Designing a minibinder for a ChrR-like cupin domain

The site on this bacterial ChrR-like cupin domain-containing protein mixes aromatic and aliphatic side chains with acidic groups and exposed backbone. A binder has to cover the nonpolar surface while compensating the polar groups that it takes away from water.

Target sequence: MGESKFERDSRRNAGLGDIYIDTSAEPWINFSPGIDFKLLRTSQETGAWSVLFKCAAGASFARHEHLAAGEYLMVSGKMEIRGGAERGGVTAKAGDYGFEANGAWHDDTKFLEETVLYFTNYGPIRFVDDDDNTVAVLDYKMLREVAAAGRKNLAHAA

Starting minibinder, 64 residues: SRIKNKKLKRIVFLQIRGRVQAYLEENGIDEDLDMTEEEFDKLIEELGPNAPVEEVVDFLRRLR

Computed backbone of the complex, before any changes:
Amino acid sequence: MGESKFERDSRRNAGLGDIYIDTSAEPWINFSPGIDFKLLRTSQETGAWSVLFKCAAGASFARHEHLAAGEYLMVSGKMEIRGGAERGGVTAKAGDYGFEANGAWHDDTKFLEETVLYFTNYGPIRFVDDDDNTVAVLDYKMLREVAAAGRKNLAHAA
Amino acid sequence: SRIKNKKLKRIVFLQIRGRVQAYLEENGIDEDLDMTEEEFDKLIEELGPNAPVEEVVDFLRRLR
């Protein structure tokens, strides 16, 4: 009796790095005021990182430049970018997709209601001071560190 | 309530400072509450990083 197609395919797939996450079972970890996340995947090889963000109404990100492209899919809520659609930017809602180019600057991204979005970035984001000098780089390593610290803090509180 | 990651601390500082300025603008308040790093350190120690902006503004006023 030869190997079944199922057994052959299982052997071929072994070790390729597929992952599965029941995100409803994972805790939200606070990143910054009003911004929580779940870290879904990071890639050392590419520097990419994928998260779910949960953002409180009225939250916003500080001024930053993307050093790689990113993509988002809105799960729920409402987000304004560059002052919203009325000001030539974007007003995004559930089901909407967006692509954020490498080199894009964001200063006025804000959440009009509690918002959940999937976000993948293909590299780092740099946060800047008033003179646009880099003060912090958000990359896959920093997200791993923040996620690990957050899980440790939740375990202590239990 | 301490923030151990130095890069994250800088991001949180910028975010809170920006939120205070937006709050003042949204409410038509002409007041100089541009938060310093020293005031931020006291804020984090006393209230933590997630205090509502109204409490942050009250805190900064008390320090001045």

The binder begins by presenting its first helix, with Leu8 and Ile11 against target Phe31 and Met142, and Val12 and Ile16 against target Pro33. Binder Gln15 and Asn50 hydrogen-bond to target Ser32 and Asn30 respectively, and binder Arg17 pairs with target Asp130. All structures and binding effects here are computed, not measured.

1. With binder Lys4 to Pro and Arg10 to Lys, the predicted hold on the target is stronger. Loop residue Lys4 has no steady partner, whereas Pro4 rests on target Val146 and Ala149. Lys10 gives up the arginine's hydrogen bond to the backbone of target Val135. The new nonpolar contact plausibly outweighs that loss, though neither replacement is tested alone. This variant becomes the working design.

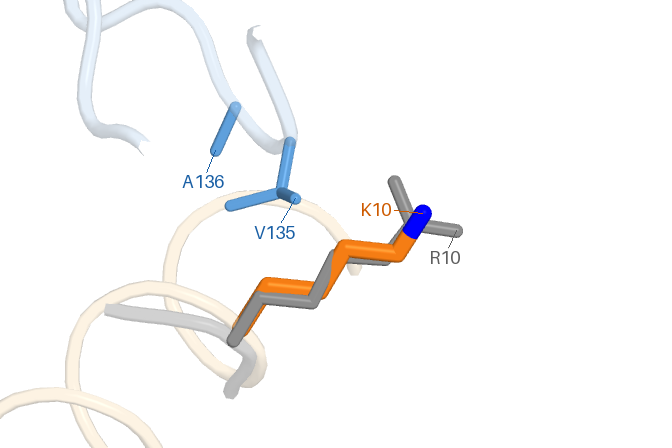
Arg10 to Lys beside target Val135 and Ala136, with the old side chain gray, the new one orange and target residues blue. Only one of the repeated predictions is pictured each time, with dashes for its possible hydrogen bonds; the description keeps to bonds found in a majority of the models.

2. Lys7 to Asn with Leu8 to Tyr makes for a worse predicted binder. Asn7 adds contact with target Ala136, and Tyr8 hydrogen-bonds to the backbone of target Phe31, but binder Val12 loses target Ser32 and Pro33. The larger ring may unseat the next helical turn.

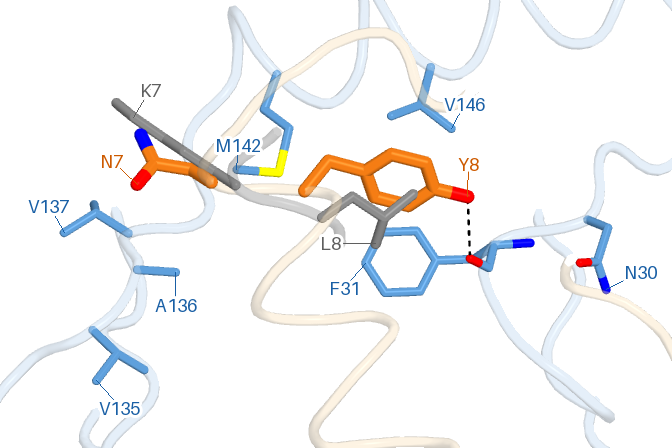
Lys7 to Asn and Leu8 to Tyr near target Phe31, Ala136 and Met142.

3. Combining Lys7 to Asn, Leu8 to Tyr and Asp58 to Ala reduces modelled affinity. Asn7 now bonds to the backbone of target Val137, but binder Val12 loses the same contacts, again suggesting that tyrosine fits poorly. Position 58, in the third helix, has no steady target contact with either side chain.

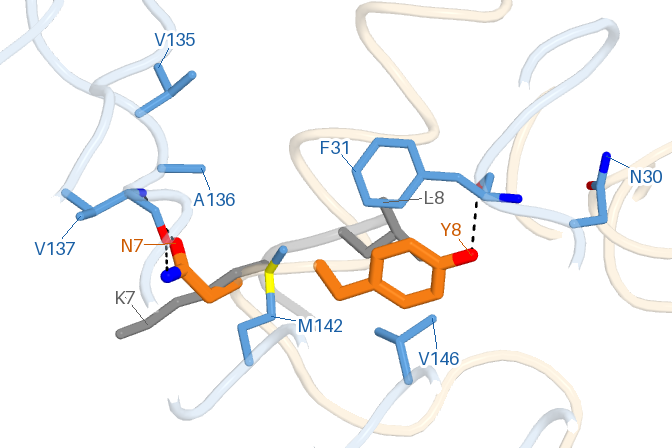
Lys7 to Asn and Leu8 to Tyr near target Phe31, Val137 and Val146.

4. The variant with Pro4 to Arg, Ile11 to Trp and Pro49 to Ala is expected to associate far less readily. The binder lies differently: Arg4 pairs with target Asp130, abandoning Val146 and Ala149, and binder Ala49 meets target Val135. Trp11 still touches target Phe127 and Met142, but may be too bulky for the original arrangement.

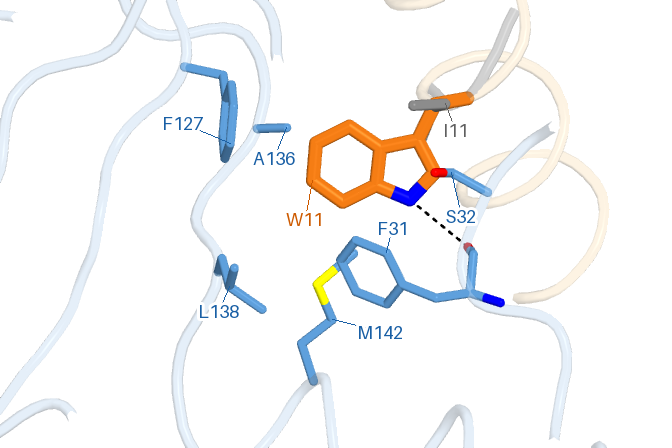
Ile11 to Trp near target Phe31, Phe127 and Met142, with the old binder laid onto the new pose.

5. With Lys7 to Gln, Lys10 to Arg and Ile44 to Val, the computed hold is about the same. In a different pose, position 7 trades target Met142 for Pro33, Ser60 and Ala62, while Arg10 bonds to target Asn30. Binder position 44 stays out of contact. The new interactions may simply balance the old, and the working design stands.

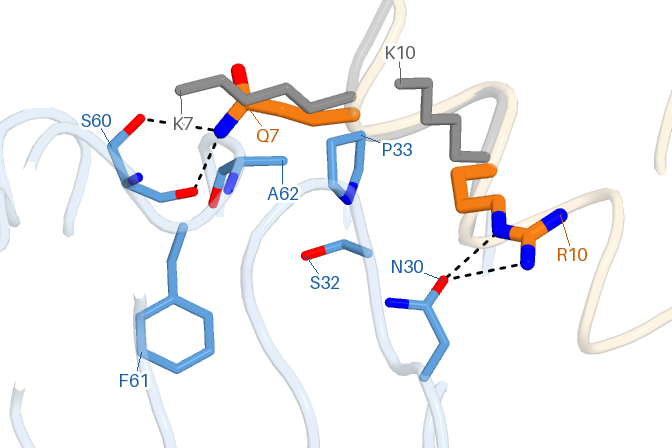
Lys7 to Gln and Lys10 to Arg near target Asn30, Pro33 and Ser60, with the old binder laid onto the new pose.

6. Lys10 to Tyr, Glu26 to Asp and Lys42 to Glu make for a worse binder in the model. Tyr10 lies against target Val135, which the lysine only grazes, and the other two positions have no steady target partner. These contacts do not explain the decline.

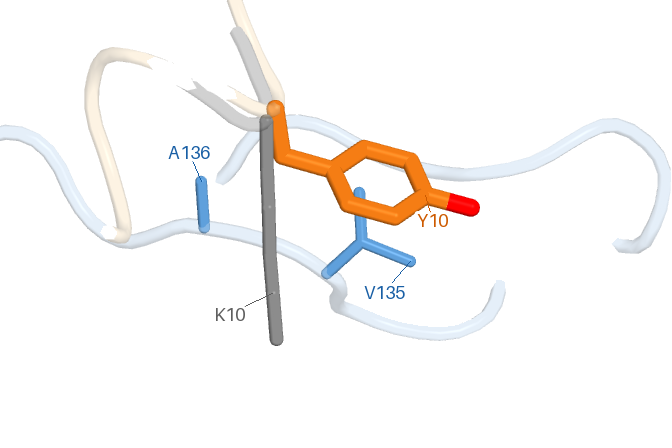
Lys10 to Tyr beside target Val135 and Ala136.

7. Ile3 to Phe with Arg19 to Met is predicted to be roughly affinity-neutral. Position 3 stays unengaged, and position 19 goes from brushing target Gly58 to brushing Pro33 and Ser60. Nonpolar side chains presumably earn little when they bury so little, and neither is kept.

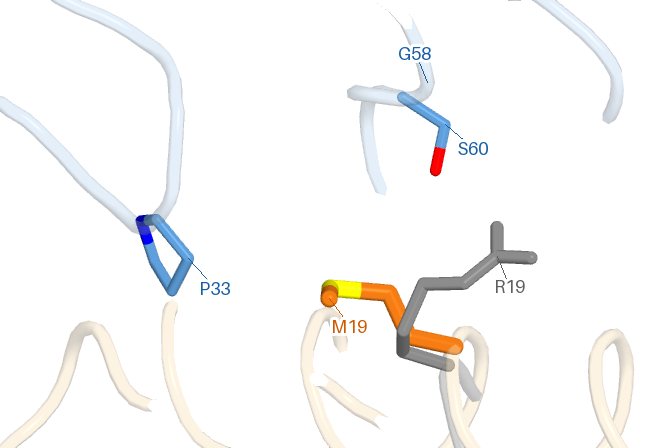
Arg19 to Met near target Pro33, Gly58 and Ser60.

8. The variant with Val12 to Glu, Ile16 to Leu and Asn50 to Gln is expected to associate far less readily. It cannot be placed reliably, so its contacts are unknown. Possible causes include a charge where valine covered target Ser32 and Pro33, and disturbance of the hydrogen bond to target Asn30.

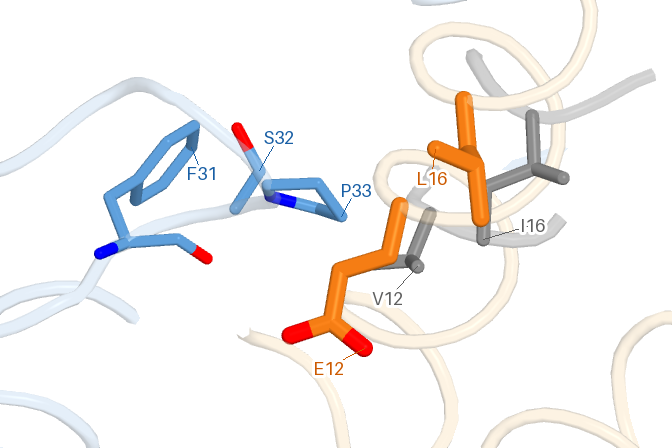
Val12 to Glu and Ile16 to Leu with target Phe31, Ser32 and Pro33.

9. With Lys7 to Asn, Arg19 to Met and Ile44 to Val, the predicted hold is stronger. Position 7 leaves target Met142 for Ala136 and Val137, hydrogen-bonding to the latter's backbone, while binder Asn5 and Leu8 pick up target Met142. Binder Met19 and Val44 make no steady contact, so the short amide meeting an exposed strand is the likeliest cause. This also points toward Tyr8 as the liability in variants 2 and 3. All three replacements enter the working design.

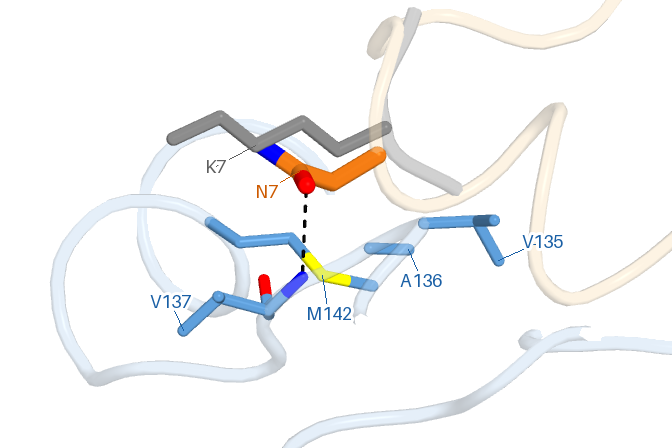
Lys7 to Asn beside target Ala136, Val137 and Met142.

10. Asn5 to Val, Gln15 to Ile and Asn50 to Glu make for a far worse predicted binder. No dependable pose emerges. The three original amides hydrogen-bond to target Glu145, Ser32, Ala62 and Asn30. None of the new side chains normally donates a hydrogen bond, which may explain the loss.

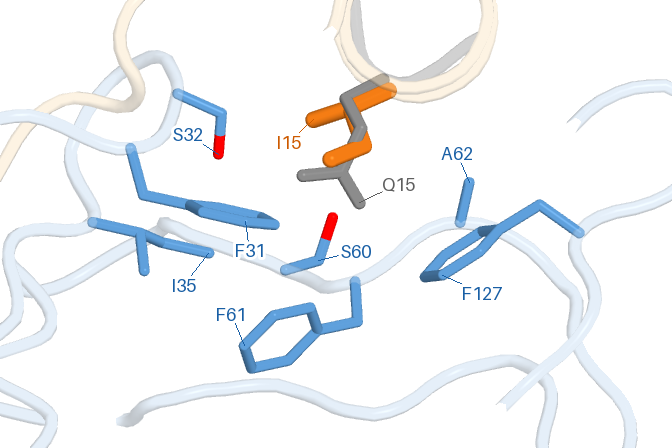
Gln15 to Ile near target Ser32, Phe61 and Ala62, with the variant laid onto the earlier pose.

11. Ile11 to Phe with Ile16 to Val lowers computed affinity. Val16 keeps target Pro33, while Phe11 gains target Ser32 and Phe61 but loses Ala136. Binder Pro4, Asn5 and Leu8 each shed a contact, suggesting that the ring displaces the start of the helix.

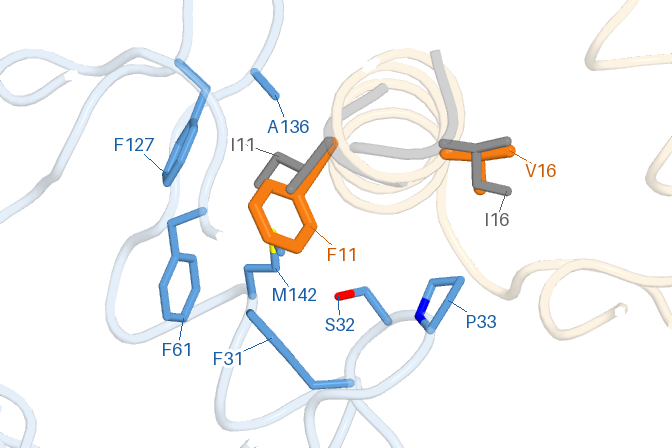
Ile11 to Phe and Ile16 to Val near target Phe31, Pro33, Phe61 and Phe127.

12. The variant with Ile11 to Met and Leu14 to Tyr is expected to associate about as readily as the working design. Met11 retains target Phe31, Phe127 and Met142, exchanging Ala136 for Leu138. Tyr14 keeps target Val135 and adds Asp129. A flexible nonpolar chain seems tolerable at position 11, but neither replacement is adopted.

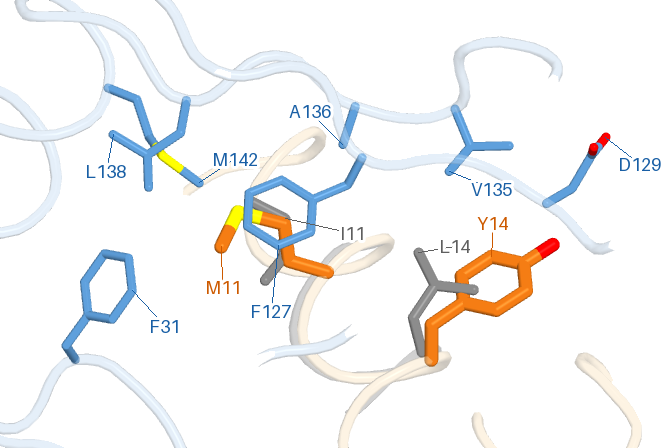
Ile11 to Met and Leu14 to Tyr near target Phe127, Asp129, Val135 and Leu138.

13. With Ile11 to Met and Val12 to Lys, the modelled hold is far weaker. The pose changes, and position 12 leaves target Ser32 for Val135 and Ala136. Since Met11 is tolerated in variant 12, suspicion falls on the lysine, whose length and charge may not fit the valine's place.

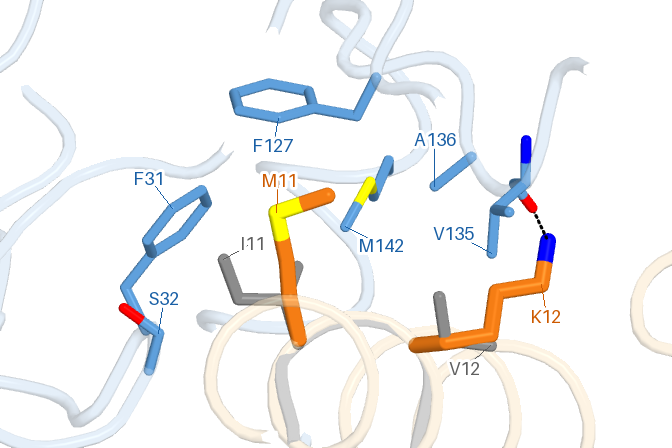
Ile11 to Met and Val12 to Lys near target Phe31, Ser32 and Val135, with the old binder laid onto the new pose.

14. Pro4 to Phe, Asn7 to Lys and Met19 to Arg make for a far worse predicted binder. Phe4 loses the proline's contacts with target Val146 and Ala149, and Lys7 returns to target Met142 without the backbone bond. Position 19 remains unengaged. Losing two neighboring anchors together probably accounts for the large drop.

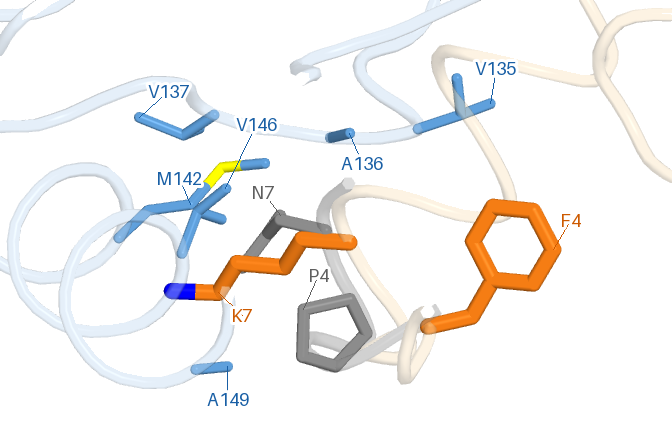
Pro4 to Phe and Asn7 to Lys near target Val137, Met142, Val146 and Ala149.

15. Asn7 to Trp with Ile11 to Lys sharply reduces computed affinity. The binder's placement becomes uncertain. In the earlier pose, the pair would remove the amide bonded to target Val137 and put a charge against target Phe31, Phe127 and Met142, where shedding water is likely costly.

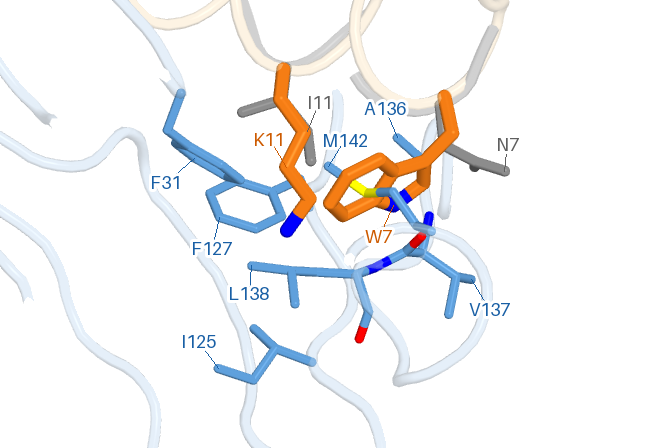
Asn7 to Trp and Ile11 to Lys near target Phe31, Phe127 and Val137, with the variant laid onto the earlier pose.

16. The variant with Asn7 to Met and Ile16 to Lys is expected to associate far less readily. The binder shifts, taking Met7 to target Phe61, Ala62 and Phe127, while Lys16 loses the isoleucine's contact with target Pro33. Methionine cannot reproduce the amide's backbone bond, so both replacements may contribute.

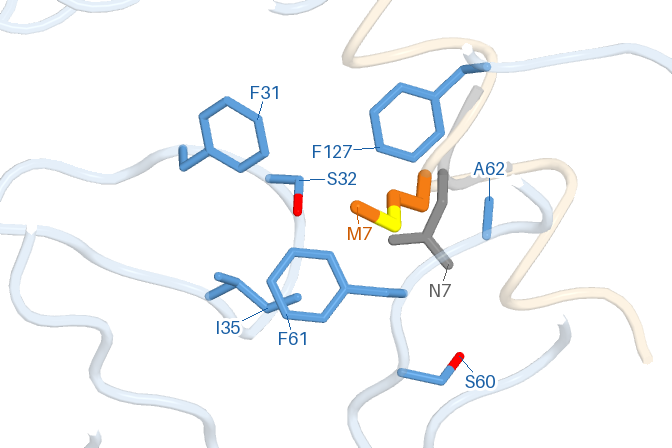
Asn7 to Met near target Phe61, Ala62 and Phe127, with the old binder laid onto the new pose.

17. With Pro4 to Asp and Leu8 to Met, the predicted hold is weaker. Met8 keeps the leucine's partners, target Phe31, Met142 and Val146, but Asp4 makes no steady contact. A carboxylate probably suits target Val146 and Ala149 less well than proline's nonpolar ring.

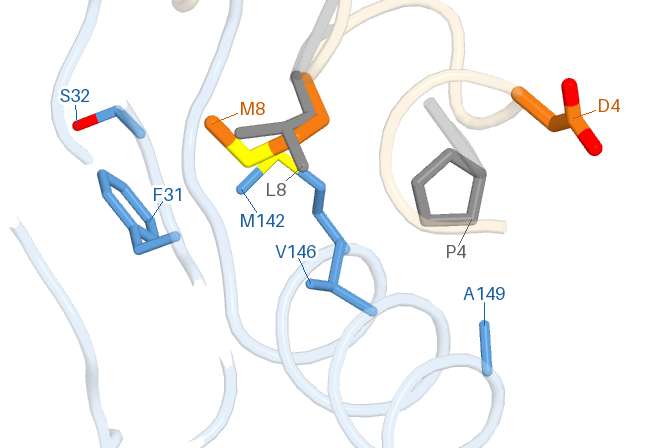
Pro4 to Asp and Leu8 to Met near target Phe31, Val146 and Ala149.

18. Asn7 to Lys, Glu26 to Asp and Val44 to Ile make for a worse binder in the model. Lys7 again exchanges target Ala136 and Val137 for Met142, and binder Ile11 loses target Phe31. Binder positions 26 and 44 lie off the interface, so the missing backbone bond is the most direct explanation, though it is not isolated.

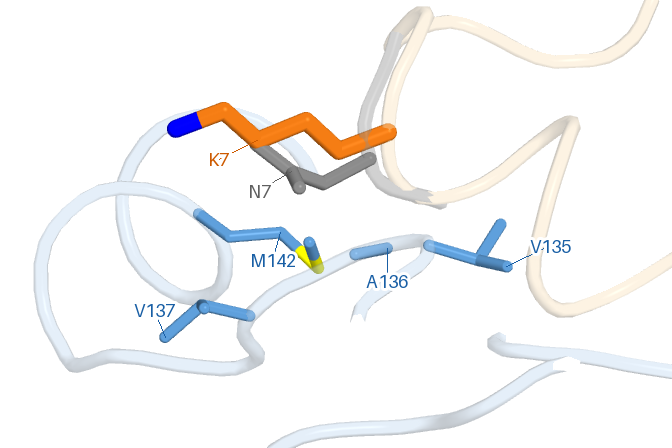
Asn7 to Lys beside target Ala136, Val137 and Met142.

The best design overall is variant 9, predicted to bind far better than the start and modelled with a confident interface. It carries Lys4 to Pro, Lys7 to Asn, Arg10 to Lys, Arg19 to Met and Ile44 to Val.

Final sequence: SRIPNKNLKKIVFLQIRGMVQAYLEENGIDEDLDMTEEEFDKLVEELGPNAPVEEVVDFLRRLR

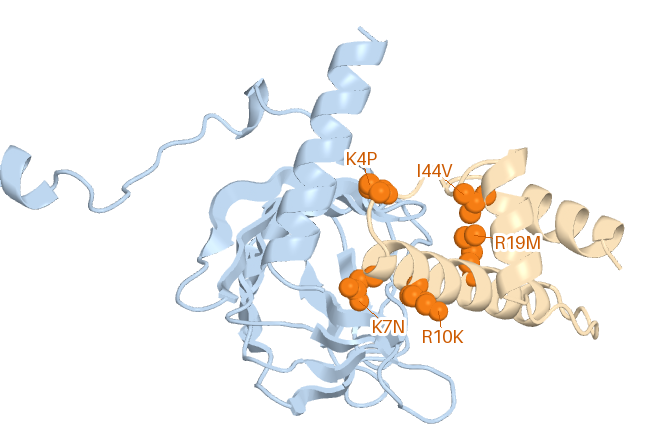
The final complex, with the target pale blue, the binder pale orange and side chains that differ from the start as orange spheres.

The predictions favor a helix with medium-sized nonpolar residues, Leu8 and Ile11, on the patch formed by target Phe31, Phe127 and Met142. Beside this core, they favor a compact Pro4 on target Val146 and Ala149, and a short amide, Asn7, on the backbone of target Val137. Binder Val12, Leu14 and Ile16 cover target Ser32, Val135 and Pro33 respectively. The polar links run from binder Asn5, Gln15 and Asn50 to target Glu145, Ser32 and Asn30, along with a salt bridge from binder Arg17, which is never varied, to target Asp130.

Because replacements come in groups, the cautions are inferences. The predictions disfavor aromatic bulk at binder positions 4, 8 and 11, charge at 4, 11, 12 and 16, and removal of the hydrogen-bonding amides.